# Designing a minibinder against RecU

A tyrosine flanked by arginines on one helix marks this site on RecU, a Holliday junction resolvase from Bacillales. Structures and binding changes here come from computer prediction, not from the lab.

Target: MATSEYQKQVGRGNRGMALESKIDHTNSLYALKNIALVNKRATPVKVTRSKGTKVISGFFEAKSTVDYDGTYKGRSVAFEAKSLKGKSFPLSMIADHQFRYLYNAQDHGAKAFLIVEFRDTDETFLTPFSVIEYYQRRAEKGGRKSIPLEDFSIHGFWVDRGRGVQMDYLAQLDRWIDKEG

Starting binder: SNNKGLSPETRALNAALIEAAKKRADALIEIAQEMERTGDKDPKKRATVIKQFIALTAIIQALQ

A model of the two together, with the target as the first chain:
Amino acid sequence: MATSEYQKQVGRGNRGMALESKIDHTNSLYALKNIALVNKRATPVKVTRSKGTKVISGFFEAKSTVDYDGTYKGRSVAFEAKSLKGKSFPLSMIADHQFRYLYNAQDHGAKAFLIVEFRDTDETFLTPFSVIEYYQRRAEKGGRKSIPLEDFSIHGFWVDRGRGVQMDYLAQLDRWIDKEG
Amino acid sequence: SNNKGLSPETRALNAALIEAAKKRADALIEIAQEMERTGDKDPKKRATVIKQFIALTAIIQALQ
């Protein structure tokens, strides 16, 4: 009886996980399956008080670069993960330093993108950073400061299961690369 | 990003192509703003403008 209940609990997996946890789990499986090496970057600690070499207080600096970077099929990738309710992605969800990092990564030849989860519809998209750039440049000239869900559907790539992982987002990167030629 | 090993003539051509692509991308942003100012909500035209901007970004990246 107890063994059966334990086995059922262990078998429930990652259902209901936050987006970041789903990506971390997927990245672990990518590494295990020798598909890709993708890492999460640690946020730098800003020391606010110390005694000798011991940190007494501190906080993580909001100026950390990207949430994730790595190597896939000989290409550098750099991306952020964002999860929201509603049907419109506010540009303010991207910190200025995150935007600058993705812009610079792209300029140096990395594939830069966002993984965006819309929780109300349970849809997740791999979204080229250039879509973000388009809307950012419009907003700078007085345009809207958000991206509607339908533009993720049109210009993004819907993320689903694949290759033994729950969120095979790199399969969608392959589709993006194929479309660009 | 692959300018090393290219002739000076090829580097100059690539720089000119990048500049032309940047100017066209700027023009696409102006088209999008004009569509908003005039209330032009044609979804096909909007999707085309965004698609062309994305393509120009890819061209610039490939030539750098």

The binder lays two helices against the target. In helix 1, I29 and A32 rest on target Y134 and R138, among polar links to R137, R138 and K141. Helix 2 adds V49, I50 and F53 around Y134. Below, residues numbered up to 64 are the binder's, and those above 100 are the target's. Each step mutates the best design so far, called the template, and is compared with it.

## Step 1: T57K and Q61E

Problem: Might the T57K/Q61E variant be expected to bind more poorly?

Solution: Yes, far poorer binding is expected, and the template stays. In helix 2, T57 sits against S130, while Q61 hydrogen-bonds to the backbone of Q106 and A110. No reliable pose emerges for the variant. Lysine may crowd its site, and glutamate lacks glutamine's hydrogen-bond donor, but the effects cannot be separated.

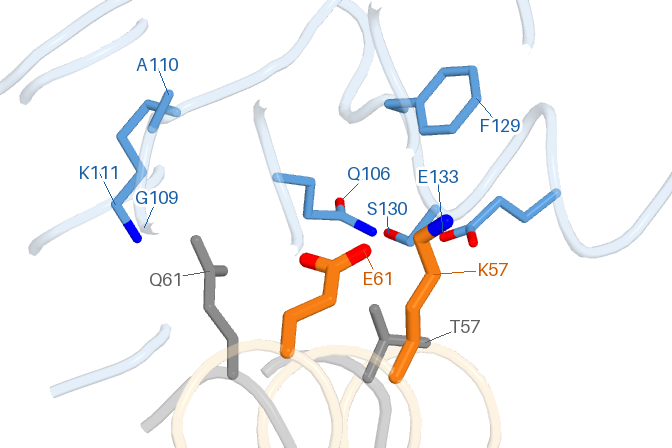
T57K and Q61E overlaid on the earlier pose near Q106, A110 and S130, with old side chains gray, new ones orange and target residues blue. Here and below, any dashes link polar atoms that lie close in one sampled model; some don't hold up in repeat predictions, and the text doesn't count them.

## Step 2: A12K

Problem: Is A12K predicted to render the binder less effective?

Solution: No, more effective, and it becomes the template. Neither residue at this helix 1 position holds a steady target contact. Elsewhere, R46 gains a hydrogen bond to Y135 and Q33 settles against R138, while Q61 loses packing on Q106. Any benefit seems indirect.

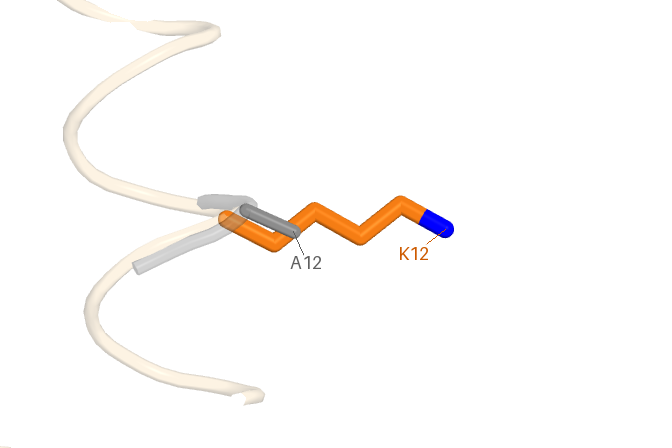
A12K, with no target residue close enough to draw.

## Step 3: I29E and A47T

Problem: True or false: I29E with A47T makes a weaker predicted binder.

Solution: True, much weaker, so both are dropped. I29 lies against Y134, R137, R138 and K141. Glutamate forms a salt bridge with K141 but leaves Y134 and R138, and the polar links of E30 and Q33 suffer. Position 47 in helix 2 only grazes I154 and H155 either way, making lost nonpolar cover at 29 the likelier cause.

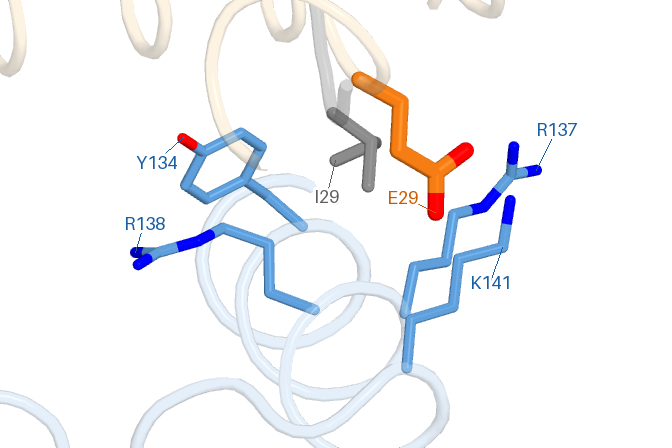
I29E beside Y134, R137, R138 and K141.

## Step 4: Q33D

Problem: Might the Q33D variant be expected to bind more poorly?

Solution: Yes, it should bind far more poorly, and the template stays. Q33 in helix 1 packs and hydrogen-bonds with R138 and K141. The shorter aspartate trades this for a salt bridge to R138. Despite new contacts from D26 and E36, the E30–K141, A32–Y134 and R46–Y135 links disappear. Matching charge apparently does not compensate here.

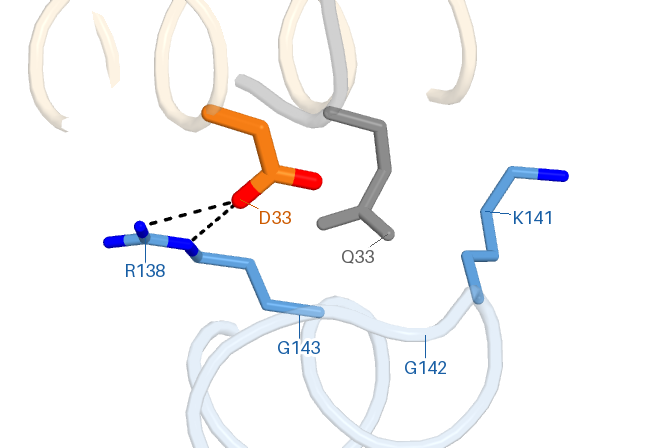
Q33D near R138 and K141.

## Step 5: F53K

Problem: Is F53K predicted to render the binder less effective?

Solution: Yes, far less effective, so it is dropped. F53 in helix 2 spreads its ring over E133, Y134 and R137. With lysine, the model cannot place the binder with confidence. A flexible, charged chain probably substitutes poorly for that broad nonpolar face.

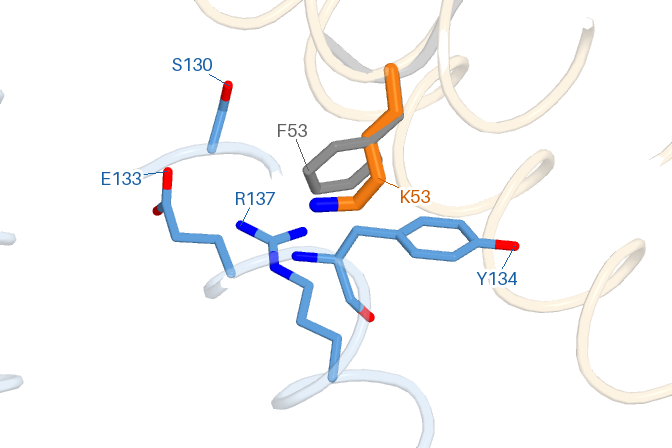
F53K overlaid on the earlier pose, beside E133, Y134 and R137.

## Step 6: E36L and V49E

Problem: True or false: E36L with V49E weakens predicted binding.

Solution: True, greatly, and the template stays. E36 in helix 1 pairs with R138, and V49 in helix 2 rests on Y134. The variant has no dependable pose. Leucine removes a salt bridge, while glutamate puts charge against the tyrosine ring; either could matter.

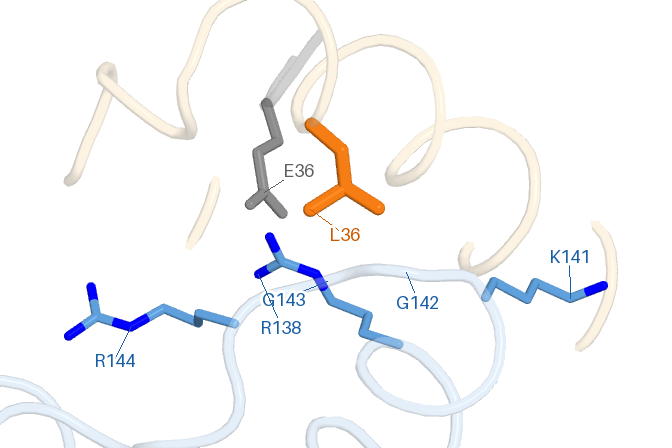
E36L near R138 and R144.

## Step 7: E30F and A47L

Problem: Might the E30F/A47L variant be expected to bind more poorly?

Solution: Yes, far poorer binding is expected, and neither is kept. Phenylalanine cannot reproduce E30's salt bridge with K141, and leucine adds bulk where A47 skims I154 and H155. With the pose now uncertain, the cause remains open.

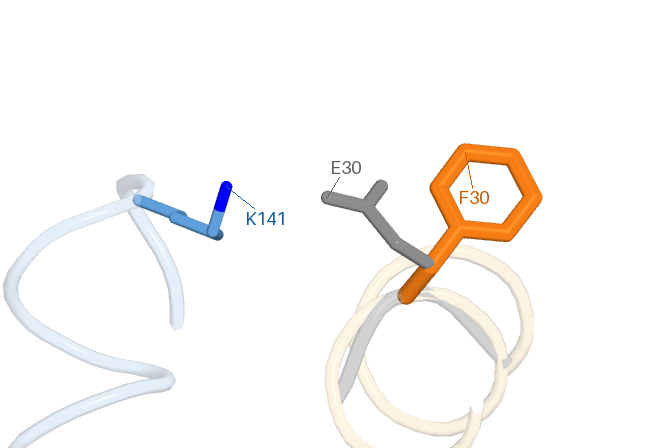
E30F overlaid on the earlier pose, beside K141.

## Step 8: D26E and I54L

Problem: Are D26E and I54L predicted to render the binder less effective?

Solution: Yes, far less effective, and the template stays. D26 in helix 1 pairs with R137, and I54 in helix 2 fits against V131 and H155. Both mutations preserve chemical character, yet no convincing pose results. Length or branching may matter, but the contacts cannot tell us.

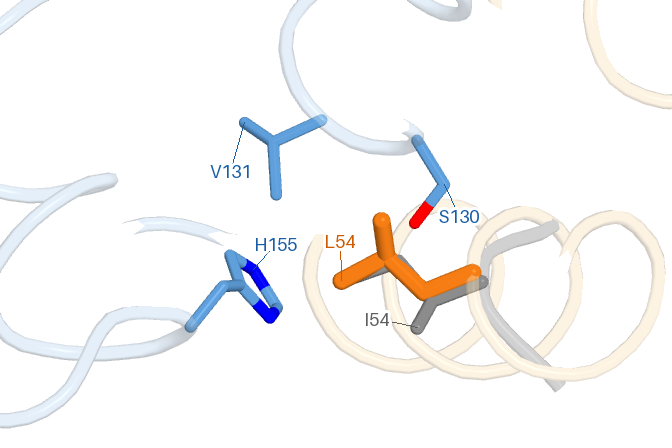
I54L overlaid on the earlier pose, near S130, V131 and H155.

## Step 9: Q33R and V49R

Problem: True or false: Q33R with V49R makes a weaker predicted binder.

Solution: True, much weaker, so both are dropped. The variant finds no reliable placement. Arginine at 33 would face the positive R138 and K141, where glutamine hydrogen-bonds, and at 49 it replaces compact packing on Y134. Repulsion and crowding are both plausible.

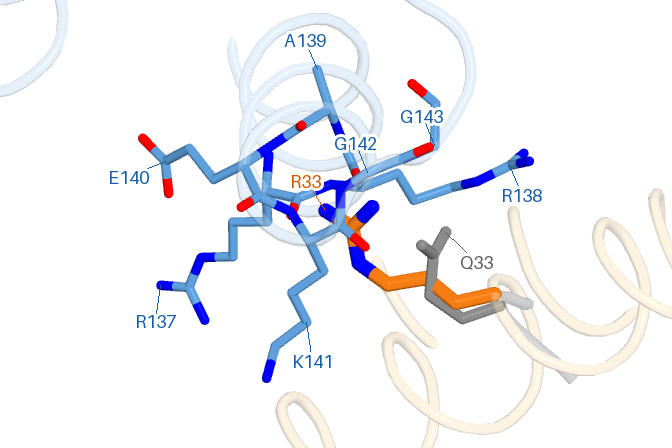
Q33R overlaid on the earlier pose, near R137, R138 and K141.

## Step 10: A25K and Q33D

Problem: Might the A25K/Q33D variant be expected to bind more poorly?

Solution: No, it should bind better, and it becomes the template. A25 in helix 1 has no steady contact, whereas lysine reaches E133 to form a salt bridge, despite the like charge of nearby R137. D33 pairs with R138 and touches K141. Since Q33D alone fares badly on the same template, A25K makes the difference, perhaps by anchoring helix 1.

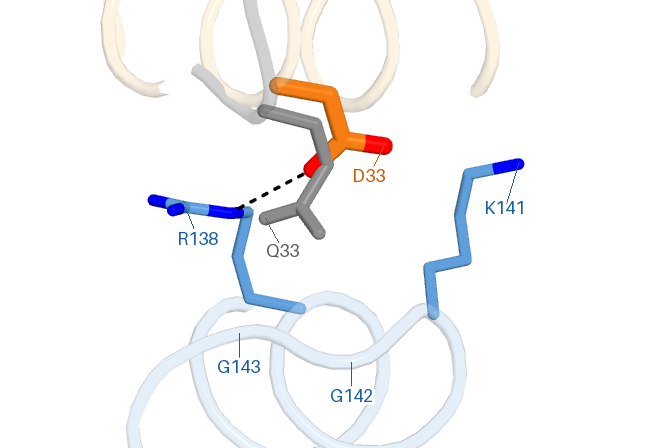
Q33D beside R138 and K141.

## Step 11: D33E and E36W

Problem: Are D33E and E36W predicted to render the binder less effective?

Solution: No, about equally effective, and the template stays. E33 keeps the salt bridge to R138 and adds packing there. Tryptophan gives up E36's bridge to R138 but leans on R144. The gains and losses may cancel.

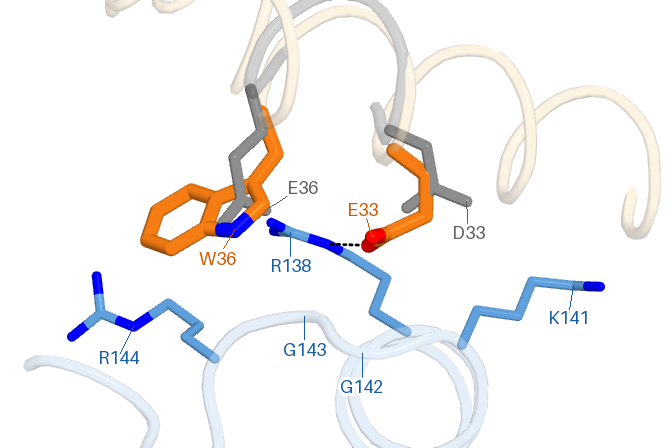
D33E and E36W near R138, K141 and R144.

## Step 12: Q61R

Problem: True or false: Q61R weakens predicted binding.

Solution: True, greatly, so it is dropped. Arginine abandons the backbone hydrogen bonds to Q106 and A110, touching Y103 and pairing with D107 and E133 instead. The pose shifts, and although other salt bridges form, K25–E133 and E30–K141 break. Glutamine seems to help hold the binder in register.

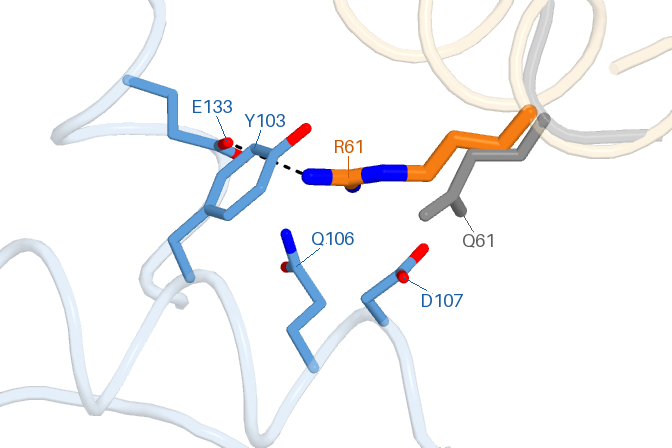
Q61R near Y103, Q106, D107 and E133, with the old binder overlaid on the new pose.

## Step 13: I54V

Problem: Might the I54V variant be expected to bind more poorly?

Solution: No, binding should be similar, and the template keeps I54. Valine holds on to V131 and exchanges H155 for S130. Like isoleucine, it branches close to the backbone, which may preserve the fit.

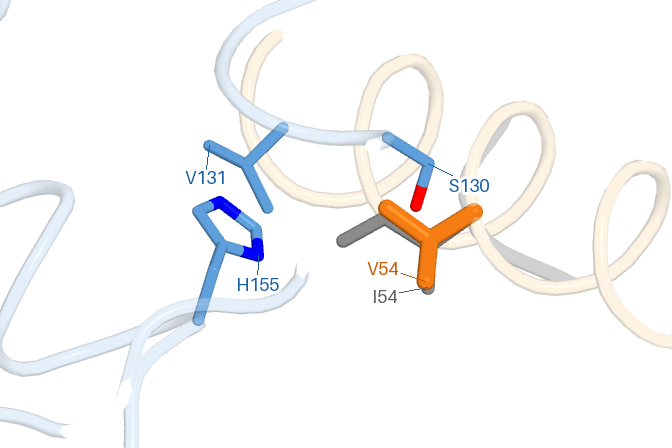
I54V beside S130, V131 and H155.

## Step 14: D26E and A58I

Problem: Are D26E and A58I predicted to render the binder less effective?

Solution: Yes, less effective, and neither is kept. E26 still pairs with R137, and position 58 in helix 2 still touches E180, though D33 loses its packing on K141. These contacts explain little. D26E appears in step 8 too, but is never tested alone.

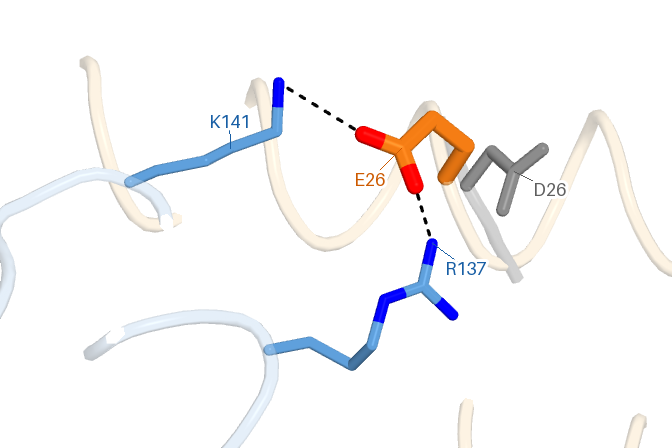
D26E near R137 and K141.

## Step 15: I59E

Problem: True or false: I59E makes a weaker predicted binder.

Solution: False; predicted binding barely shifts, and the template stays. Neither side chain at this helix 2 position steadily touches the target, which probably explains why charge is tolerated. Elsewhere, F53 gains contact with S130.

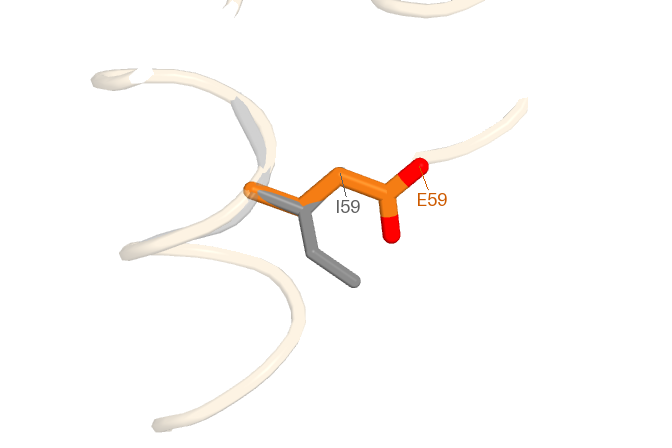
I59E, with no target residue close enough to draw.

## Step 16: E30D and E36P

Problem: Might the E30D/E36P variant be expected to bind more poorly?

Solution: Yes, poorer binding is expected, and both are dropped. D30 retains the salt bridge to K141. Proline loses E36's contact with R138, although binder D40 now pairs with that arginine. Proline's tendency to disrupt helices makes it the likelier, but unproven, cause.

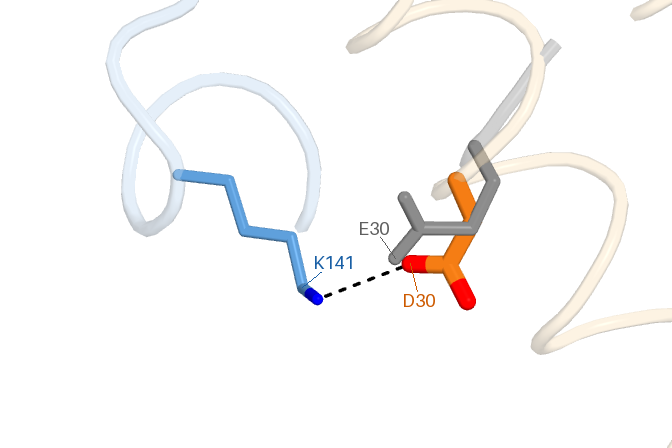
E30D beside K141.

## Step 17: I29V and A32G

Problem: Are I29V and A32G predicted to render the binder less effective?

Solution: No, more effective, and the variant becomes the template. V29 keeps isoleucine's contacts with Y134, R137, R138 and K141, while G32 only brushes the Y134 and R138 that alanine rests on. R46 loses its hydrogen bond to Y135, but E36 now lies against G143 and R144 and hydrogen-bonds to the R144 backbone. Smaller side chains may let helix 1 settle toward this loop, though neither mutation can take sole credit.

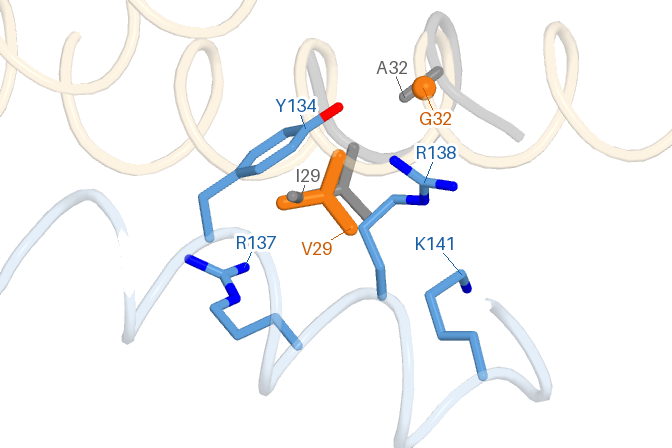
I29V and A32G beside Y134, R137, R138 and K141.

## What RecU wants from a binder

The best design carries A12K, A25K, I29V, A32G and Q33D. Its modelled interface is confident, and it is predicted to bind far better than the start.

Final binder: SNNKGLSPETRKLNAALIEAAKKRKDALVEIGDEMERTGDKDPKKRATVIKQFIALTAIIQALQ

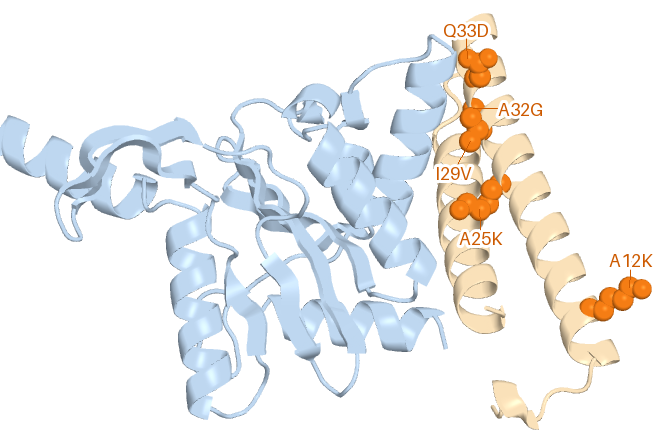
The final complex, with the target pale blue, the binder pale orange and side chains that differ from the start as orange spheres.

The predictions favor nonpolar cover for target Y134, supplied by valine or isoleucine at binder position 29, V49, I50 and the ring of F53. Isoleucine or valine suits position 54, beside V131. Glycine at 32 does well together with V29.

Around this core, they favor complementary charges: acidic D26, E30 and E36 facing R137, K141 and R138, with basic K25 facing E133 and R46 facing E150 and D151. Aspartate at 33 succeeds only in the company of K25. Farther along helix 2, T57 rests on Q106 and S130, and glutamine at 61 hydrogen-bonds to the target backbone.

The clearest things to avoid are lysine at 53 and arginine at 61. Charge at 29 or 49 and proline at 36 also look unfavorable, though they are tested only alongside other mutations. A new salt bridge is not enough to improve predicted binding when it costs the packing or hydrogen bonds already in place.